Student: The target is a DUF177 domain-containing protein from Verrucomicrobiota. The site spans several strands, their neighboring loops and a helical surface.

The target sequence is: MIKIHINQIPEGETLHLEGEMDPASLGLEEGGAQPLGLLSYTLDVGLSAGGLFATGTLAQKMKMTCVSCLQPFEYCLMVENFALQKELDGCELVDLTFEVREDIHLLLPMHPRCDLGGDKKCPVQFPQRVASSQEVSEARPVWAALDHIKL

The starting minibinder, 90 residues long, is: SLFKNFASEQLERYAGYGPYVREHIEKFKKIVARTDDEEIMRVLFRRARAILKAAKRGRKPSFNVEDLKEYMSEKSFKELLKLVEEVENQ

Predicted structure:
Amino acid sequence: MIKIHINQIPEGETLHLEGEMDPASLGLEEGGAQPLGLLSYTLDVGLSAGGLFATGTLAQKMKMTCVSCLQPFEYCLMVENFALQKELDGCELVDLTFEVREDIHLLLPMHPRCDLGGDKKCPVQFPQRVASSQEVSEARPVWAALDHIKL
Amino acid sequence: SLFKNFASEQLERYAGYGPYVREHIEKFKKIVARTDDEEIMRVLFRRARAILKAAKRGRKPSFNVEDLKEYMSEKSFKELLKLVEEVENQ
Repeated sequence: MIKIHINQIPEGETLHLEGEMDPASLGLEEGGAQPLGLLSYTLDVGLSAGGLFATGTLAQKMKMTCVSCLQPFEYCLMVENFALQKELDGCELVDLTFEVREDIHLLLPMHPRCDLGGDKKCPVQFPQRVASSQEVSEARPVWAALDHIKL
Repeated sequence: SLFKNFASEQLERYAGYGPYVREHIEKFKKIVARTDDEEIMRVLFRRARAILKAAKRGRKPSFNVEDLKEYMSEKSFKELLKLVEEVENQ
């Protein structure tokens, strides 16, 4: 749980926080990822009129299954530009867990491959990348996230 | 203000995610730069994130300013409508 006491946030400044949370409430298994260890976070939290905002980083190690070679692999999801805004409900204690869960699920790879972290090579590779090296510029930007339909 | 700096920085980053989001986010950046109303800034920031989330889920992002009427005071909404017209007429 990432909980913030509103009265600890200085007016006109941010409050710096660091910590770890149990990832059980993040529902990573629904996204095809088994959490390994705790979620680590650093946050700078500020107030606006009627709301709370934060920036920071998140890190979560996880185990996934490669869609190409079908082998399990470990991956560390690094969210280096995490940002949120939350409307306050009048409670002194504010829980940011839902906002963290939402952003992490959007960043989970839809088609995880064991070379995702860049420190391994997948044993299943296509023999050639013919002219498709330009595929990025003409690709249709379709994001197929299937796990969480509500926004 | 502190929140204005936060919102402006994040909207700049969001505009770089792709053509489907950039059209709407560039407008939001311009509006945030032209107002001191934090209610407008908060609502536009939250809408920008909703647009980004829709795009990441493979949906075409859309924006109708009238959908924001229920999320702010009537005074702020009238100012928002004025700012949207100013930005769209440039």

How do they meet?

Tutor: All the structures and binding effects we discuss are computed predictions, not measurements. On binder helix 1, L2, F3 and F6 gather around target F53. Binder helix 3 runs past target A49, Q85 and E87 to a helix bearing E102, D103 and L106. This design is our first lead.

Student: If the binder carried E38->I, R42->M, R49->E and R57->Q, would its binding get stronger?

Tutor: No, it is predicted to weaken greatly, and no reliable pose emerges. All four lie on helix 3. Binder E38 and R42 originally hydrogen-bond to the backbone of target A49, while R42 and R49 form salt bridges with target E87 and D103. Hydrophobic side chains cannot make those bonds, and E49 would likely repel D103, though the effects cannot be separated.

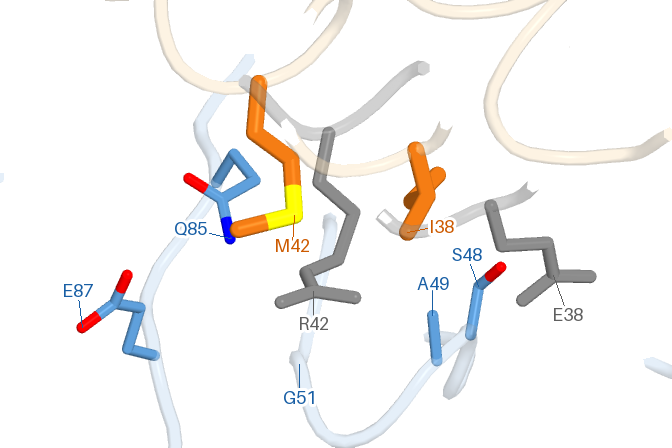
R42->M and E38->I near target A49, Q85 and E87, with old side chains gray, new ones orange and target residues blue. Throughout, dashed lines are the polar contacts of just the one model drawn; the text counts only contacts that most of the models share.

Student: Do F3->Y, Y14->F, R46->H and R59->V bring about stronger binding than the current lead's?

Tutor: No, predicted binding weakens. Binder Y3 still rests against target S48 and F53, and now hydrogen-bonds to Q85. Binder H46 keeps a hydrogen bond to Q85 but lacks arginine's backbone bond and its packing against Q85 and E87. Binder F14 and V59 make no lasting contact. The pose moves, and no single edit can be blamed.

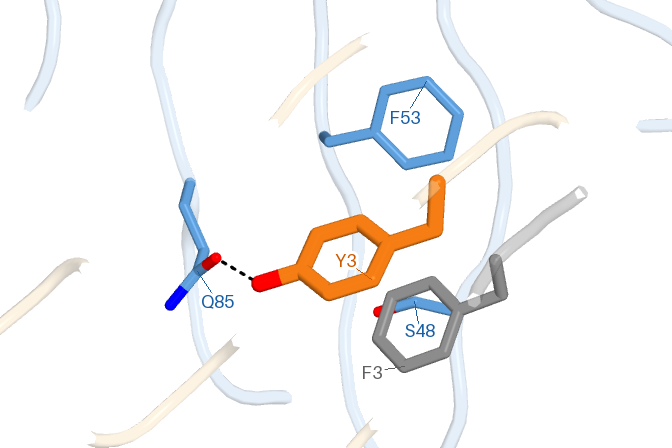
F3->Y beside target S48, F53 and Q85.

Student: Would the F45->M mutant bind better or worse than the current lead?

Tutor: Much worse, by prediction. On binder helix 3, F45 lies against target Q85, which methionine only grazes. The binder shifts, and although it gains polar contacts elsewhere, its R46 loses packing and a hydrogen bond with Q85. The broad, rigid ring probably seats this helix on the strand better than a flexible chain can.

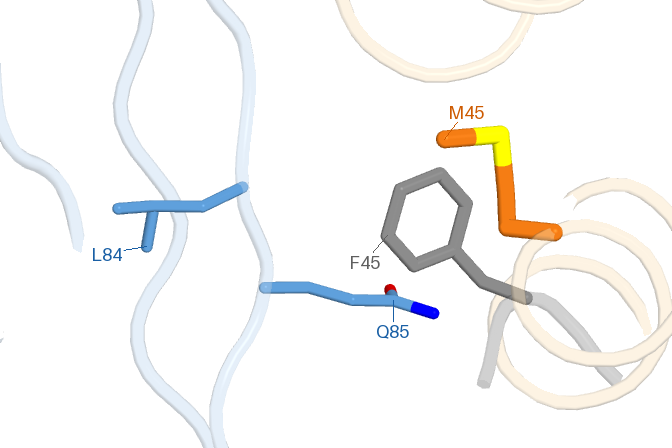
F45->M beside target L84 and Q85.

Student: Do Y20->F, F45->G and K56->E weaken the interaction?

Tutor: Yes, the modelled interaction weakens sharply, with no dependable placement. Binder Y20 has no regular contact to lose, but glycine removes the ring facing target Q85 and may loosen helix 3. E56 also reverses a charge beside target L106. Losing F45 is a plausible cause, given the previous mutant.

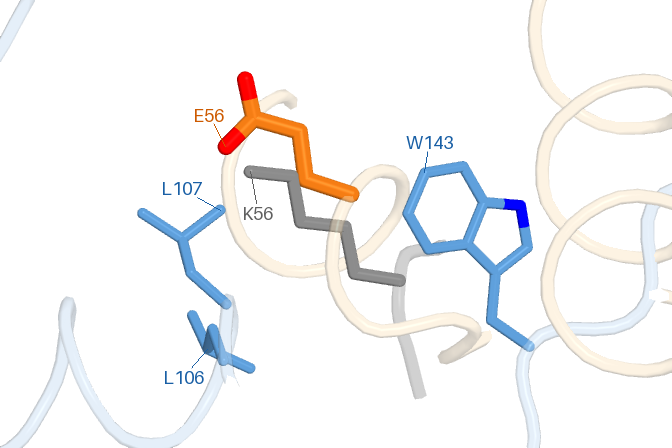
K56->E overlaid on the earlier design's pose, near target L106, L107 and W143.

Student: Do F3->H, R49->I and K56->R make this a weaker binder?

Tutor: Yes, far weaker in the prediction, which leaves its position unresolved. Histidine is more polar than the phenylalanine lying against target S48, F53 and Q85, and isoleucine cannot form the salt bridge to target D103. Either could matter, as could the bulkier arginine beside target L106.

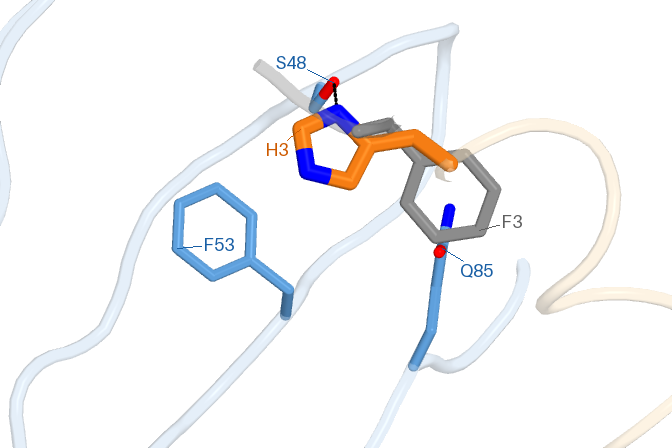
F3->H beside target S48, F53 and Q85.

Student: If the binder carried Q10->N, would its binding get stronger?

Tutor: No, it is expected to stay about the same. On binder helix 1, Q10 leans on target A83, which the shorter asparagine hardly reaches. That contact seems to contribute little here. The starting design remains the current lead.

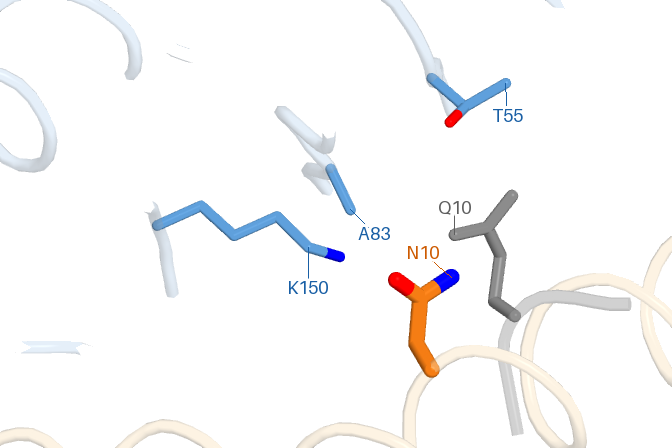
Q10->N near target T55, A83 and K150.

Student: Do Y20->E, E23->V and K56->M bring about stronger binding?

Tutor: Yes, stronger binding is predicted, and this mutant becomes the current lead. Binder positions 20 and 23, on helix 2, have no persistent contact before or after. M56 sits against target L106 as lysine does, and an uncharged chain may suit that leucine better. The pose adjusts, with binder R42 gaining packing and R46 a salt bridge at target E87. The credit belongs to the edits as a group.

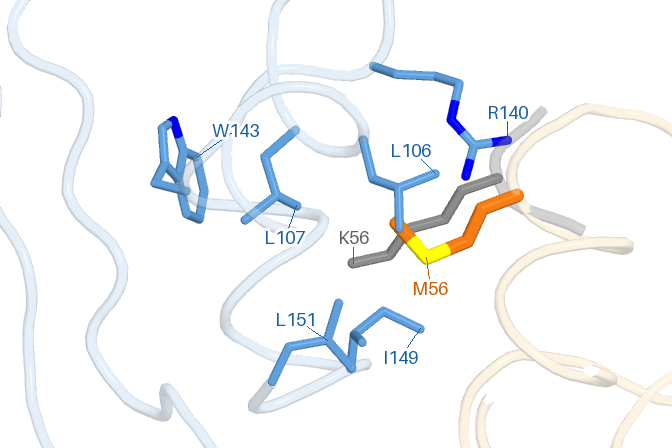
K56->M among target L106, L107, W143, I149 and L151.

Student: Would the H24->F mutant bind better or worse than this new lead?

Tutor: Far worse, according to the prediction, with no trustworthy pose. Binder H24, on helix 2, has no stable contact with the target, so contacts do not explain this. The edit might disturb the binder's own helix packing.

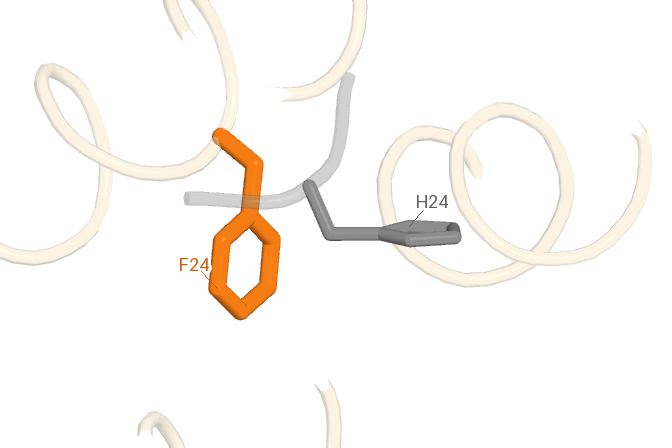
H24->F overlaid on the earlier design's pose, with no target residue close enough to draw.

Student: Do L2->Y, F3->I, R49->I and K53->L weaken the interaction?

Tutor: Yes, the computed interaction is much weaker, and the binder finds no clear seat. The first two edits reshape the hydrophobic cluster around target F53. The others remove the positive charges paired with target D103 and E102. Both patches change together, so either could be responsible.

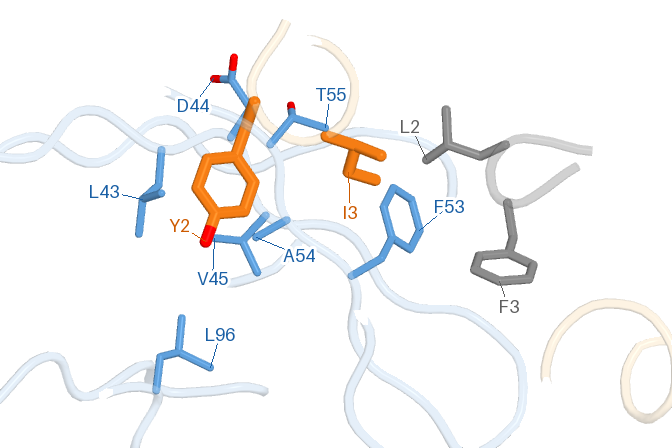
L2->Y and F3->I overlaid on the earlier design's pose, near target V45, F53 and T55.

Student: Do R13->I, Y17->K, R46->N and K82->R make this a weaker binder?

Tutor: No, a stronger one by prediction, and all four pass into the current lead. On binder helix 1, I13 keeps arginine's packing against target N81 without its hydrogen bond. K17, unlike the tyrosine, lies against target K150 and hydrogen-bonds to its backbone. Binder N46 gives up packing and the salt bridge to target E87 but still bonds to Q85, while position 82 stays off the interface.

As the pose shifts, binder Q10, F45 and M56 gain contacts with target N81, L84 and I149 respectively, though binder R42 lets go of target A49, and R57 of L106. Reaching the target's C-terminal tail may help, but no edit is isolated.

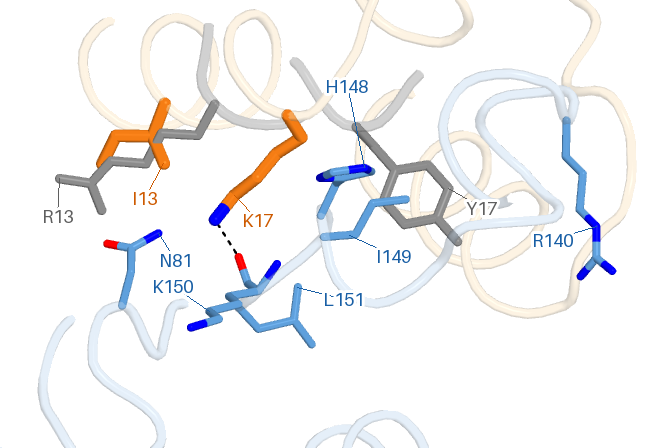
Y17->K and R13->I near target N81, I149 and K150.

Student: If the binder carried Q10->N, H24->F and L52->K, would its binding get stronger?

Tutor: No, it is predicted to weaken severely. Binder N10 loses the hydrogen bond to target N81, and K52 loses leucine's light touch on target I149. F24 meets target W143, but the binder moves, and its K17 and M56 release target K150 and I149. H24->F is the likeliest suspect, since it is harmful alone and Q10->N is neutral alone, albeit in earlier leads.

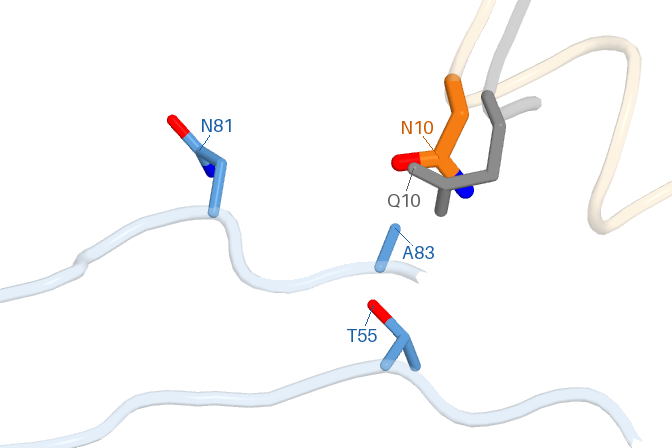
Q10->N near target T55, N81 and A83.

Student: Do F6->Y, E38->L and N46->V bring about stronger binding than the current lead's?

Tutor: No, modelled binding falls steeply, and the pose is uncertain. Tyrosine adds a hydroxyl where binder F6 nestles among target F53, T55 and A83, which could be costly to bury. Leucine and valine side chains cannot make the hydrogen bonds to target A49 and Q85. Any of these may contribute.

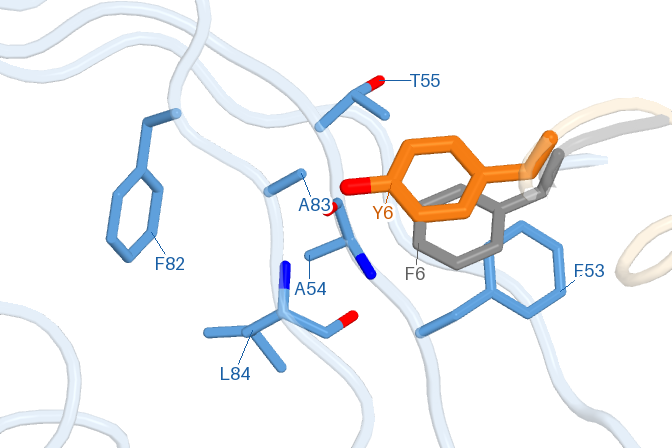
F6->Y overlaid on the earlier design's pose, near target F53, T55 and A83.

Student: Would the G18->S mutant bind better or worse?

Tutor: Neither; the prediction is about the same. This binder loop position makes no sustained target contact with either residue, and apparently has room for a small side chain. The current lead keeps glycine.

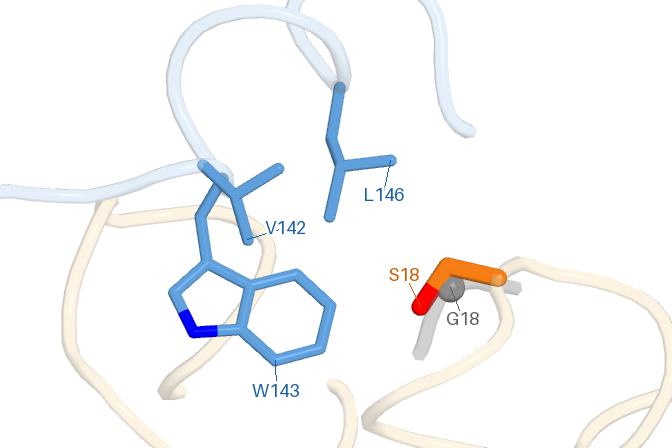
G18->S near target V142, W143 and L146.

Student: Does M41->F weaken the interaction?

Tutor: No, the predicted interaction tightens, and F41 joins the current lead. Neither residue at this helix 3 position holds a target contact. Elsewhere, binder R57 regains target L106, while K17 and M56 lose packing with target K150 and I149. That exchange does not clearly explain the gain; perhaps the ring steadies the binder's own fold.

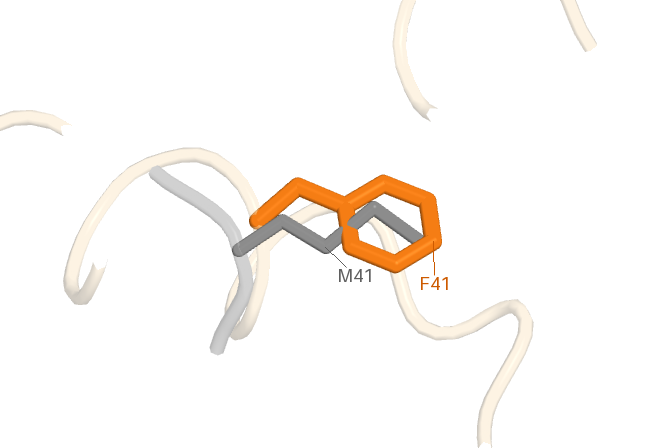
M41->F, with no target residue close enough to draw.

Student: Does E20->L make this a weaker binder?

Tutor: No, computed binding is essentially unchanged. In the current lead, E20 on helix 2 rests against target V142. Leucine loses that contact, and binder Q10 loses its hydrogen bond to target N81, suggesting that neither is essential. E20 stays.

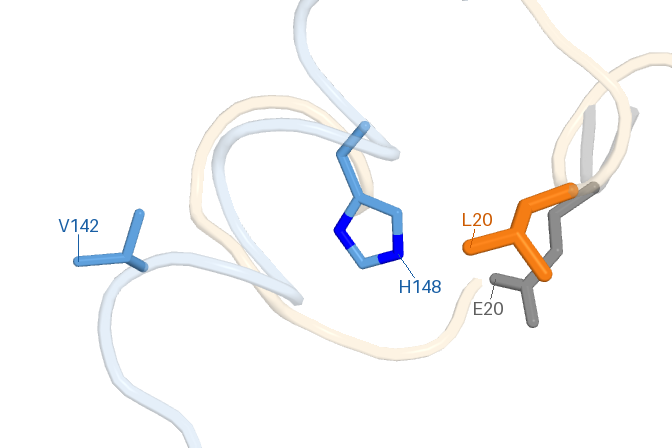
E20->L near target V142 and H148.

Student: If the binder carried F6->T, G18->I, V21->L and M56->Y, would its binding get stronger?

Tutor: No, it is expected to weaken greatly, with no convincing pose. Threonine is probably too small to replace the ring against target F53, T55 and A83. Tyrosine may crowd the place where binder M56 meets target L106 and L151. The other edits add bulk where binder G18 and V21 brush target L146 and W143. Their separate effects are unknown.

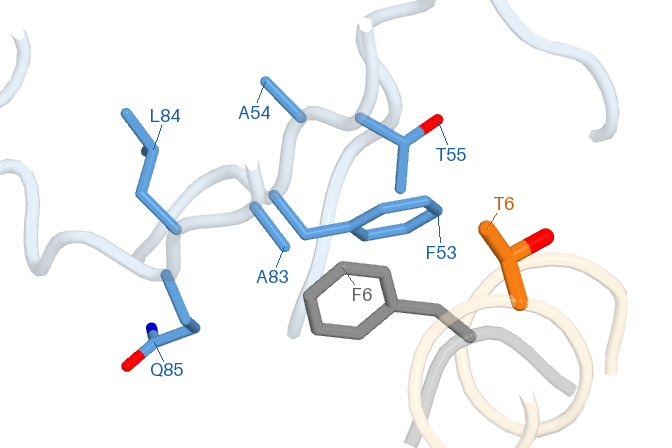
F6->T overlaid on the earlier design's pose, near target F53, T55 and A83.

Student: Which design comes out best overall?

Tutor: The current lead, predicted to bind far better than the start. It carries R13->I, Y17->K, Y20->E, E23->V, M41->F, R46->N, K56->M and K82->R.

Its sequence is: SLFKNFASEQLEIYAGKGPEVRVHIEKFKKIVARTDDEEIFRVLFNRARAILKAAMRGRKPSFNVEDLKEYMSEKSFKELLRLVEEVENQ

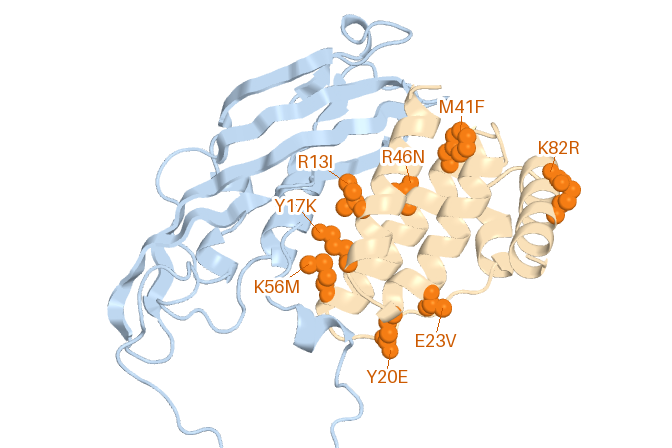
The whole final complex, with the target pale blue, the binder pale orange and side chains that differ from the start as orange spheres.

Student: What does this target want from a binder?

Tutor: The predictions favor hydrophobic cover over the strands: binder L2, F3 and F6 around target F53, and an aromatic F45 across target A83, L84 and Q85. Of these, only F45 is supported by a single edit. Alongside, binder E38 and N46 supply hydrogen bonds to target A49 and Q85, while positive R42, R49 and K53 pair with target E87, D103 and E102.

The favored design also sets a flexible, nonpolar M56 against target L106 and L151, a long K17 against the target's tail, and a small A55 beside target W143. Away from the interface, the predictions prefer phenylalanine to methionine at binder position 41.

They disfavor removing the F45 ring or placing phenylalanine at binder position 24. On the less direct evidence of combined edits, they also disfavor reshaping the helix 1 hydrophobic cluster, or replacing helix 3's salt bridges and hydrogen bonds with hydrophobic side chains.